# Reshaping a minibinder for a DUF669 protein

A phenylalanine on a beta strand marks the site where a 64-residue minibinder meets its target, a DUF669 domain-containing protein from Candidatus Altiarchaeales archaeon WOR_SM1_86-2. All structures and effects described here are model predictions, and none has been checked by experiment.

Target sequence: MDLGFEQLLAEHQQEFSEAEVFDNWMPPVGTYVVSITKFDSGQGSKNDMNLLWWKPTCMIEDVQLEINGKTFTIFYSTKACGIFKGAARVISEDATLNDIVEAHKVFEKSVGIVAEVEILITVAKNGKEYKNCYFRRILKTTASSADVDQAPVEGQAVEAPVDAPLPEPVEAPPVV

Starting binder: QYYFRFAGKPNEEALRIFQEVVQDKLDDPDLTVDDAVDRLHDNFGAEASYNQLLAGFFFLLERQ

That phenylalanine is target F22. The binder's first strand pairs with the strand carrying it, helix 3 lies alongside, and helix 2 and the following loop reach target K128 to K131. Each trial changes the running best, the most favorable binder so far.

## Trial 1: F4M and H41N

Q: Binder F4, on the strand, rests against target F22. Binder H41, in helix 2, touches target K128 and Y130 and hydrogen-bonds to the E129 backbone. What do F4M and H41N do together?

A: They are predicted to destabilize the complex greatly, and neither is kept. The variant cannot be placed reliably on the target, so its contacts are unknown. Losing flat rings that cover target side chains may be costly, but the two changes cannot be judged separately.

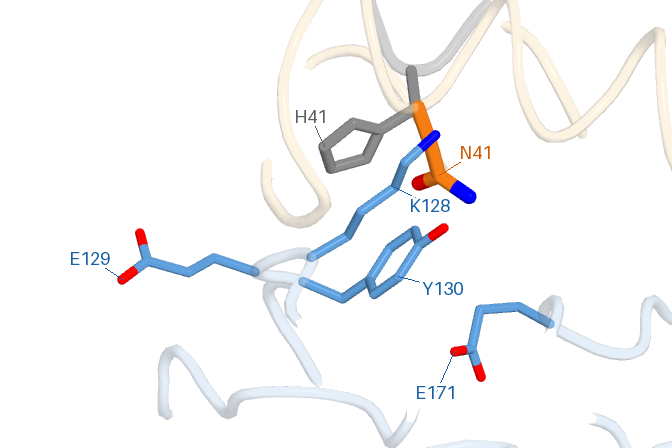
H41N, with the variant overlaid on the earlier design's pose, showing the old side chain in gray, the new in orange, and target K128, E129 and Y130 in blue. Throughout, dashed lines are the polar contacts of just the one model drawn; a bond that most other predictions lack is treated as absent in the text.

## Trial 2: Y50L

Q: Binder Y50, early in helix 3, lies against target Y130, E171 and P173. How does Y50L fare?

A: Leucine is predicted to destabilize the complex, so tyrosine stays. No trustworthy binding arrangement emerges. One plausible reason is that a short, branched side chain cannot replace the broad aromatic surface that meets target Y130.

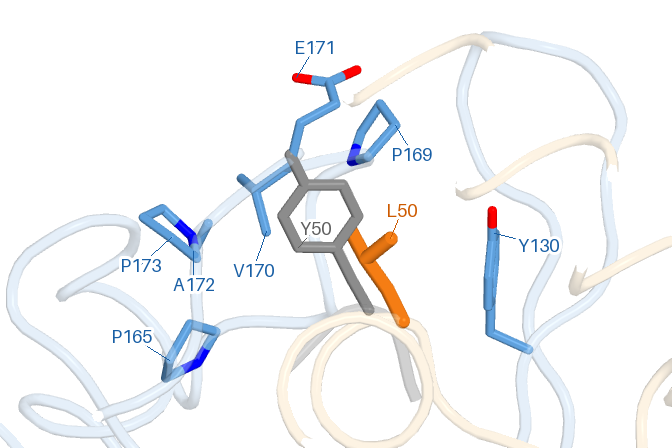
Y50L beside target Y130, E171 and P173.

## Trial 3: N43H and A55M

Q: Binder N43, in helix 2, has no consistent target partner, while A55, in helix 3, touches target F22 and F75. What follows from N43H and A55M?

A: The pair is predicted to stabilize the complex and enters the running best. Binder H43 also lacks a lasting contact, but M55 reaches target W53 as well as F22 and F75. Binder Q52 loses touch with target M26. Flexible, nonpolar methionine probably fills this aromatic patch better than alanine, although its contribution is not isolated.

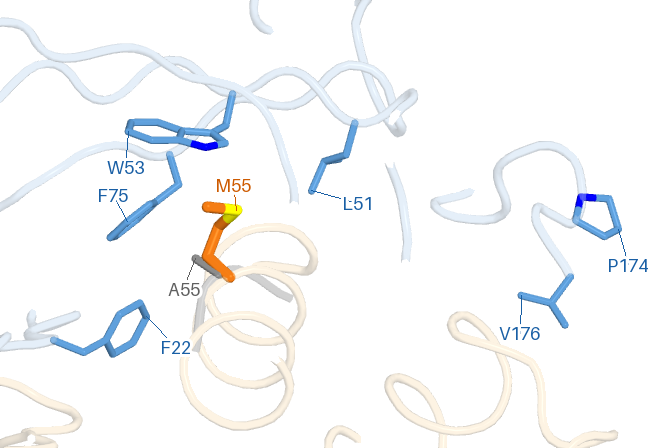
A55M among target F22, L51, W53 and F75.

## Trial 4: E47A

Q: Binder E47, in the loop before helix 3, only grazes target K131. What happens when E47A removes its charge?

A: This change is predicted to stabilize the complex and is carried forward. Binder A47 still just brushes target K131, and binder M55 loses its contact with target F22. The contacts do not explain the gain.

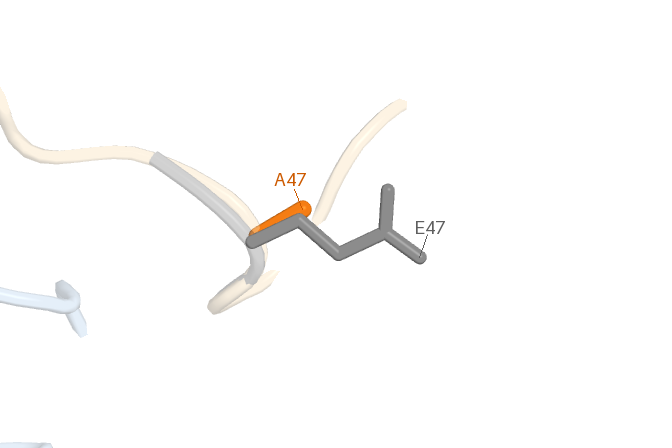
E47A, with no target residue near enough to be drawn.

## Trial 5: N11P and K25I

Q: Binder N11 and K25 belong to helix 1, and neither touches the target consistently. What is the effect of N11P and K25I?

A: Together they are predicted to stabilize the complex, and both join the running best. Neither new residue settles against the target, but other contacts shift. Binder F6 and M55 pick up packing with target F22, and binder Q52 gains a hydrogen bond to target N24. Binder G8, D42 and F58 lose contacts with target D23, K128 and D48, respectively.

The benefit may be indirect: proline can stiffen the start of a helix, and isoleucine could improve the binder's own packing.

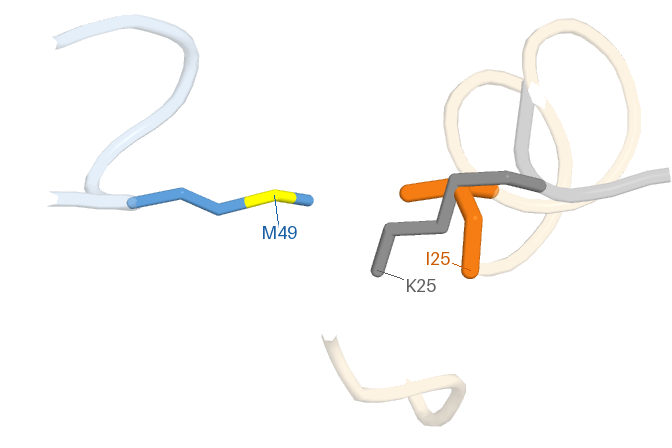
K25I, shown with target M49.

## Trial 6: H41L and L54Y

Q: Binder H41 touches target K128 and Y130 and bonds to the E129 backbone. Binder L54, in helix 3, meets target L51 and K79. How do H41L and L54Y affect the complex?

A: They are predicted to destabilize it greatly and are dropped. Binder L41 keeps the packing, but its side chain cannot hydrogen-bond. Binder Y54 keeps its neighbors and adds a hydrogen bond to target D48, while binder F59 and L61 lose touch with target V21 and K46, respectively. The missing histidine bond or the tyrosine's bulk could be responsible.

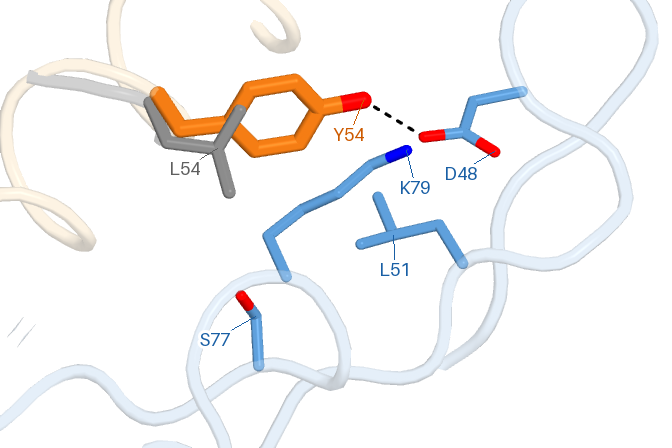
L54Y near target D48, L51, S77 and K79.

## Trial 7: A46P and A47E

Q: In the binder loop, A46 sits against target I121 and E129, and A47 skims target K131. What comes of A46P with A47E?

A: The combination is predicted to destabilize the complex severely, so both alanines remain. Yet binder P46 keeps its packing and gains a backbone hydrogen bond with target K131, and binder E47 forms a salt bridge to that same lysine. These contacts do not account for the loss. Glutamate is also less favorable than alanine in trial 4, and proline may additionally strain the loop.

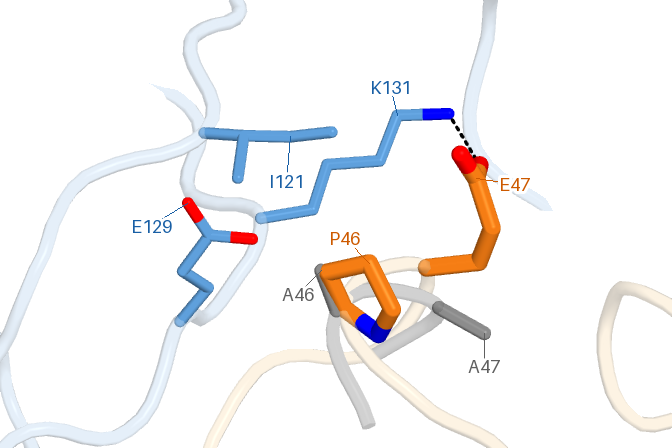
A46P and A47E beside target I121, E129 and K131.

## Trial 8: F4W and A48Q

Q: Binder F4 leans on target F22, and binder loop residue A48 shares a backbone hydrogen bond with target K131. What if F4W and A48Q enlarge both?

A: The larger pair is predicted to destabilize the complex sharply and is set aside. Both positions keep their contacts, but binder A7 and Q52 each lose a hydrogen bond to target N24, and binder F59 leaves target V21. Extra bulk at either position may disturb the fit along the target strand.

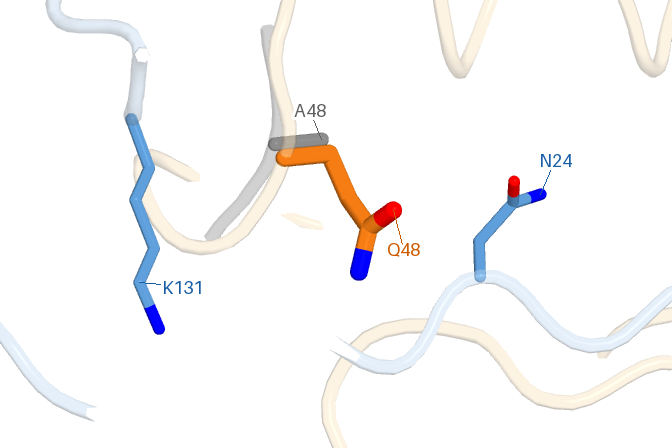
A48Q with target N24 and K131.

## Trial 9: Y3F

Q: Binder Y3 pairs through its backbone with target E20 and F22 and touches V21. Does removing its hydroxyl with Y3F matter?

A: Predicted stability is essentially unchanged, and the running best retains tyrosine. Binder F3 makes the same contacts, suggesting that the hydroxyl adds little to an interaction made largely by the backbone.

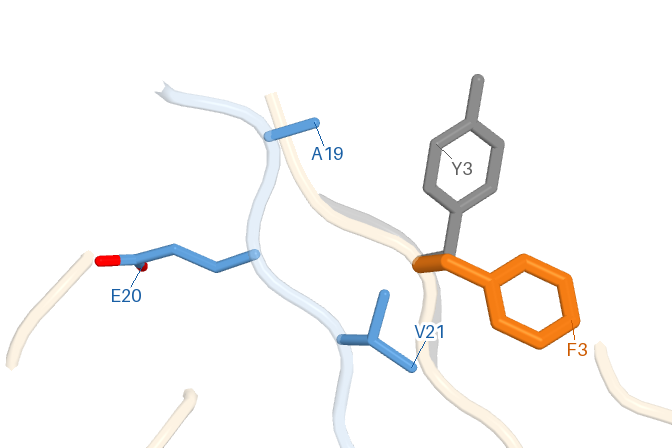
Y3F alongside target A19, E20 and V21.

## Trial 10: F59R and L61K

Q: Late in helix 3, binder F59 covers target E20, V21 and F22, and binder L61 touches target K46. How does the site respond to F59R and L61K?

A: These changes are predicted to destabilize the complex greatly and are discarded. Binder R59 retains only the packing with target F22 and brings its positive charge near target K55. Binder K61 scarcely reaches target N47. Lost nonpolar coverage and charge repulsion probably outweigh contacts gained elsewhere, including a salt bridge from binder D42 to target K128.

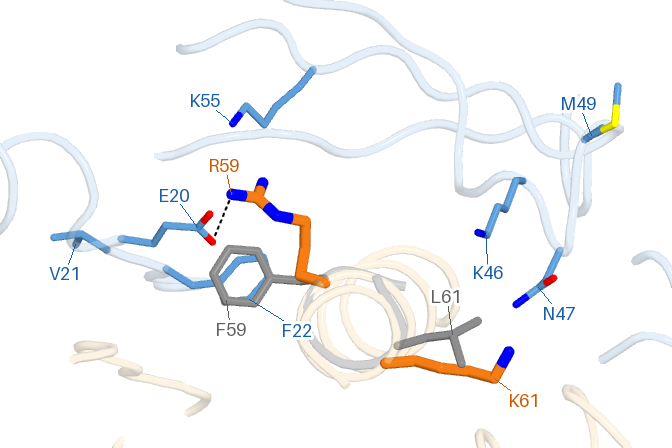
F59R and L61K with target E20, V21, F22, K46, N47 and K55.

## Trial 11: Y50K and F59I

Q: Binder Y50 now rests on target Y130, and binder F59 spans target E20 to F22. What do Y50K and F59I bring?

A: Replacing both rings is predicted to destabilize the complex strongly, so the running best stands. Binder K50 still touches target Y130, but binder I59 meets only target F22. Binder E62 and Q64 gain contacts with target G44 and K46, respectively. Both lost rings may matter, as trials 2 and 10 also suggest.

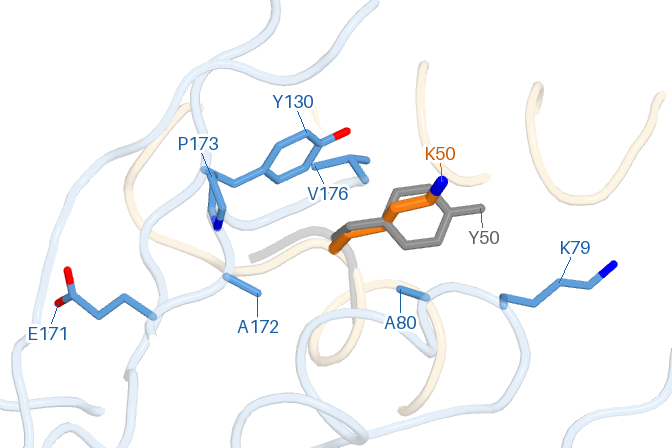
Y50K near target K79, A80 and Y130.

## Trial 12: Y3E and A47L

Q: Binder Y3 pairs with the target strand and touches its V21, while binder A47 lies just within reach of target K131. What results from Y3E and A47L?

A: The complex is predicted to be about as stable as before, and neither change is adopted. Binder E3 preserves the backbone bonds and packing, and L47 only brushes target N24 and K131. Binder M55 trades target F22 for K55. Both changed positions seem tolerant, presumably because little depends on their side chains.

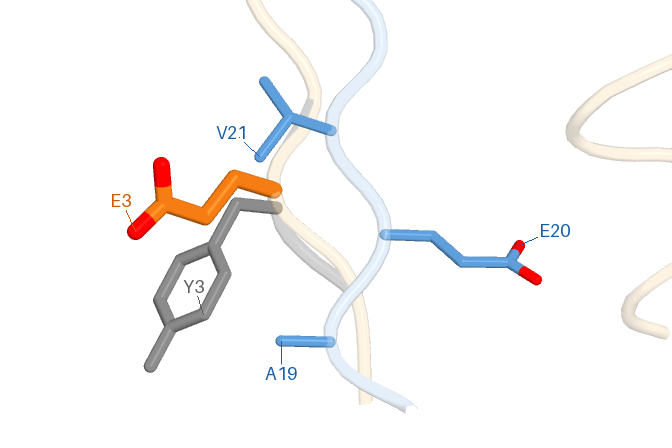
Y3E next to target A19, E20 and V21.

## Trial 13: F4L and R5N

Q: Binder F4 contacts target F22. Its neighbor R5 bonds backbone to backbone with target F22 and lies against D23. Where do F4L and R5N lead?

A: They are predicted to destabilize the complex by a wide margin and are not kept. Binder N5 adds hydrogen bonds to target D23 and the N24 backbone, but binder L4 hardly reaches target F22. Binder A7 loses its bond to target N24, and binder F59 its contact with target V21. The new polar bonds may not repay the loss of the ring or the arginine.

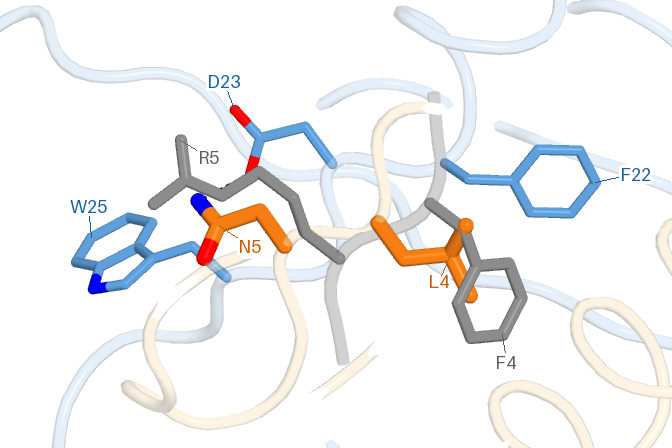
F4L and R5N with target F22, D23 and W25.

## Trial 14: R5N and G56I

Q: Binder R5 meets target F22 and D23, and binder G56, in helix 3, makes only glancing contact with target F22. What happens when R5N comes with G56I?

A: This pairing is predicted to destabilize the complex heavily and is also dropped. Binder N5 again adds its hydrogen bonds. Binder I56 and Y2 now press on target F22, while binder F6 loses that contact, and binder S49 and Q52 lose hydrogen bonds to target K131 and N24, respectively. Isoleucine may crowd the site. R5N is suspect too, since it features in trial 13, but it is never tried alone.

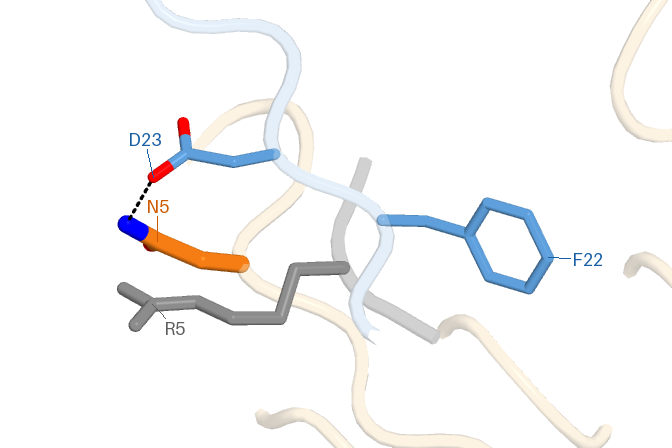
R5N beside target F22 and D23.

## Trial 15: F59Y

Q: The ring of binder F59 lies across target E20, V21 and F22. What does adding a hydroxyl with F59Y do?

A: This change alone is predicted to destabilize the complex greatly, so phenylalanine stays. Binder Y59 gains a hydrogen bond to target E20 and still touches E20 and F22, but loses V21. Arginine and isoleucine lose that contact too, suggesting that this spot suits the exact shape of a nonpolar phenyl ring.

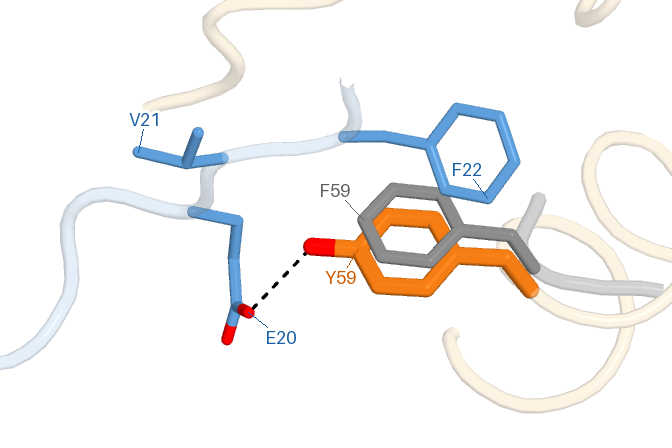
F59Y against target E20, V21 and F22.

## Trial 16: A47V and G56A

Q: Binder A47 and G56 lightly touch target K131 and F22, respectively. How do A47V and G56A compare?

A: They are predicted to leave stability about the same, and the running best is unchanged. Binder V47 grazes target N24 and K131, binder A56 settles against target F22, and binder D42 gains a salt bridge to target K128. There appears to be room for a methyl group at binder position 56, with no evident reward.

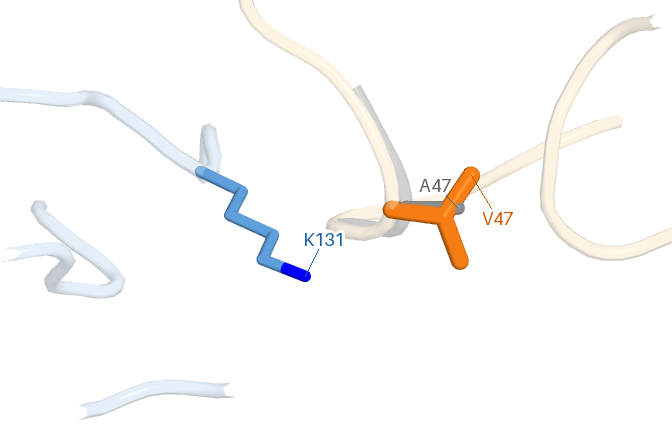
A47V near target K131.

## The overall best design

The overall best comes from trial 5 and carries N11P, K25I, N43H, E47A and A55M. Together, these changes are predicted to stabilize the complex greatly relative to the start, and the interface is modelled with confidence.

Final binder: QYYFRFAGKPPEEALRIFQEVVQDILDDPDLTVDDAVDRLHDHFGAAASYNQLLMGFFFLLERQ

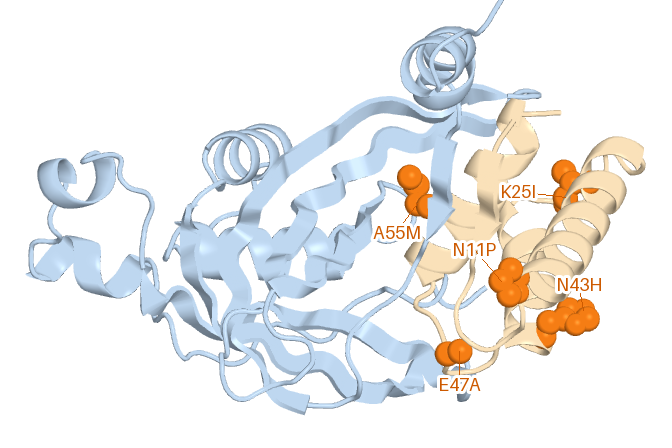
The whole final complex, with the target in pale blue, the binder in pale orange, and side chains that differ from the start as orange spheres.

## What this target wants from a binder

The predictions favor a binder strand that pairs with the backbone of target E20 to F22, with nonpolar side chains surrounding the F22 ring. Phenylalanine at binder position 59 has the clearest support. Paired changes also point to keeping binder F4 and R5, methionine at 55 to reach target W53 and F75, and glycine or alanine at 56.

Around target Y130, the predictions favor tyrosine at binder position 50 and, less certainly, histidine at 41, which both packs and hydrogen-bonds. Binder N51 and Q52 supply further hydrogen bonds, and binder D34, D38 and R63 form salt bridges with target K79, K128 and E20, respectively, though no trial changes these positions.

Binder position 3 tolerates aromatic or acidic side chains, and 47 accepts alanine, valine or leucine. The predictions disfavor glutamate at 47, charged or hydroxyl-bearing side chains at 59, and probably added bulk at 4 or 56. They favor preserving the close fit around target F22 over gaining an extra hydrogen bond or salt bridge at its expense.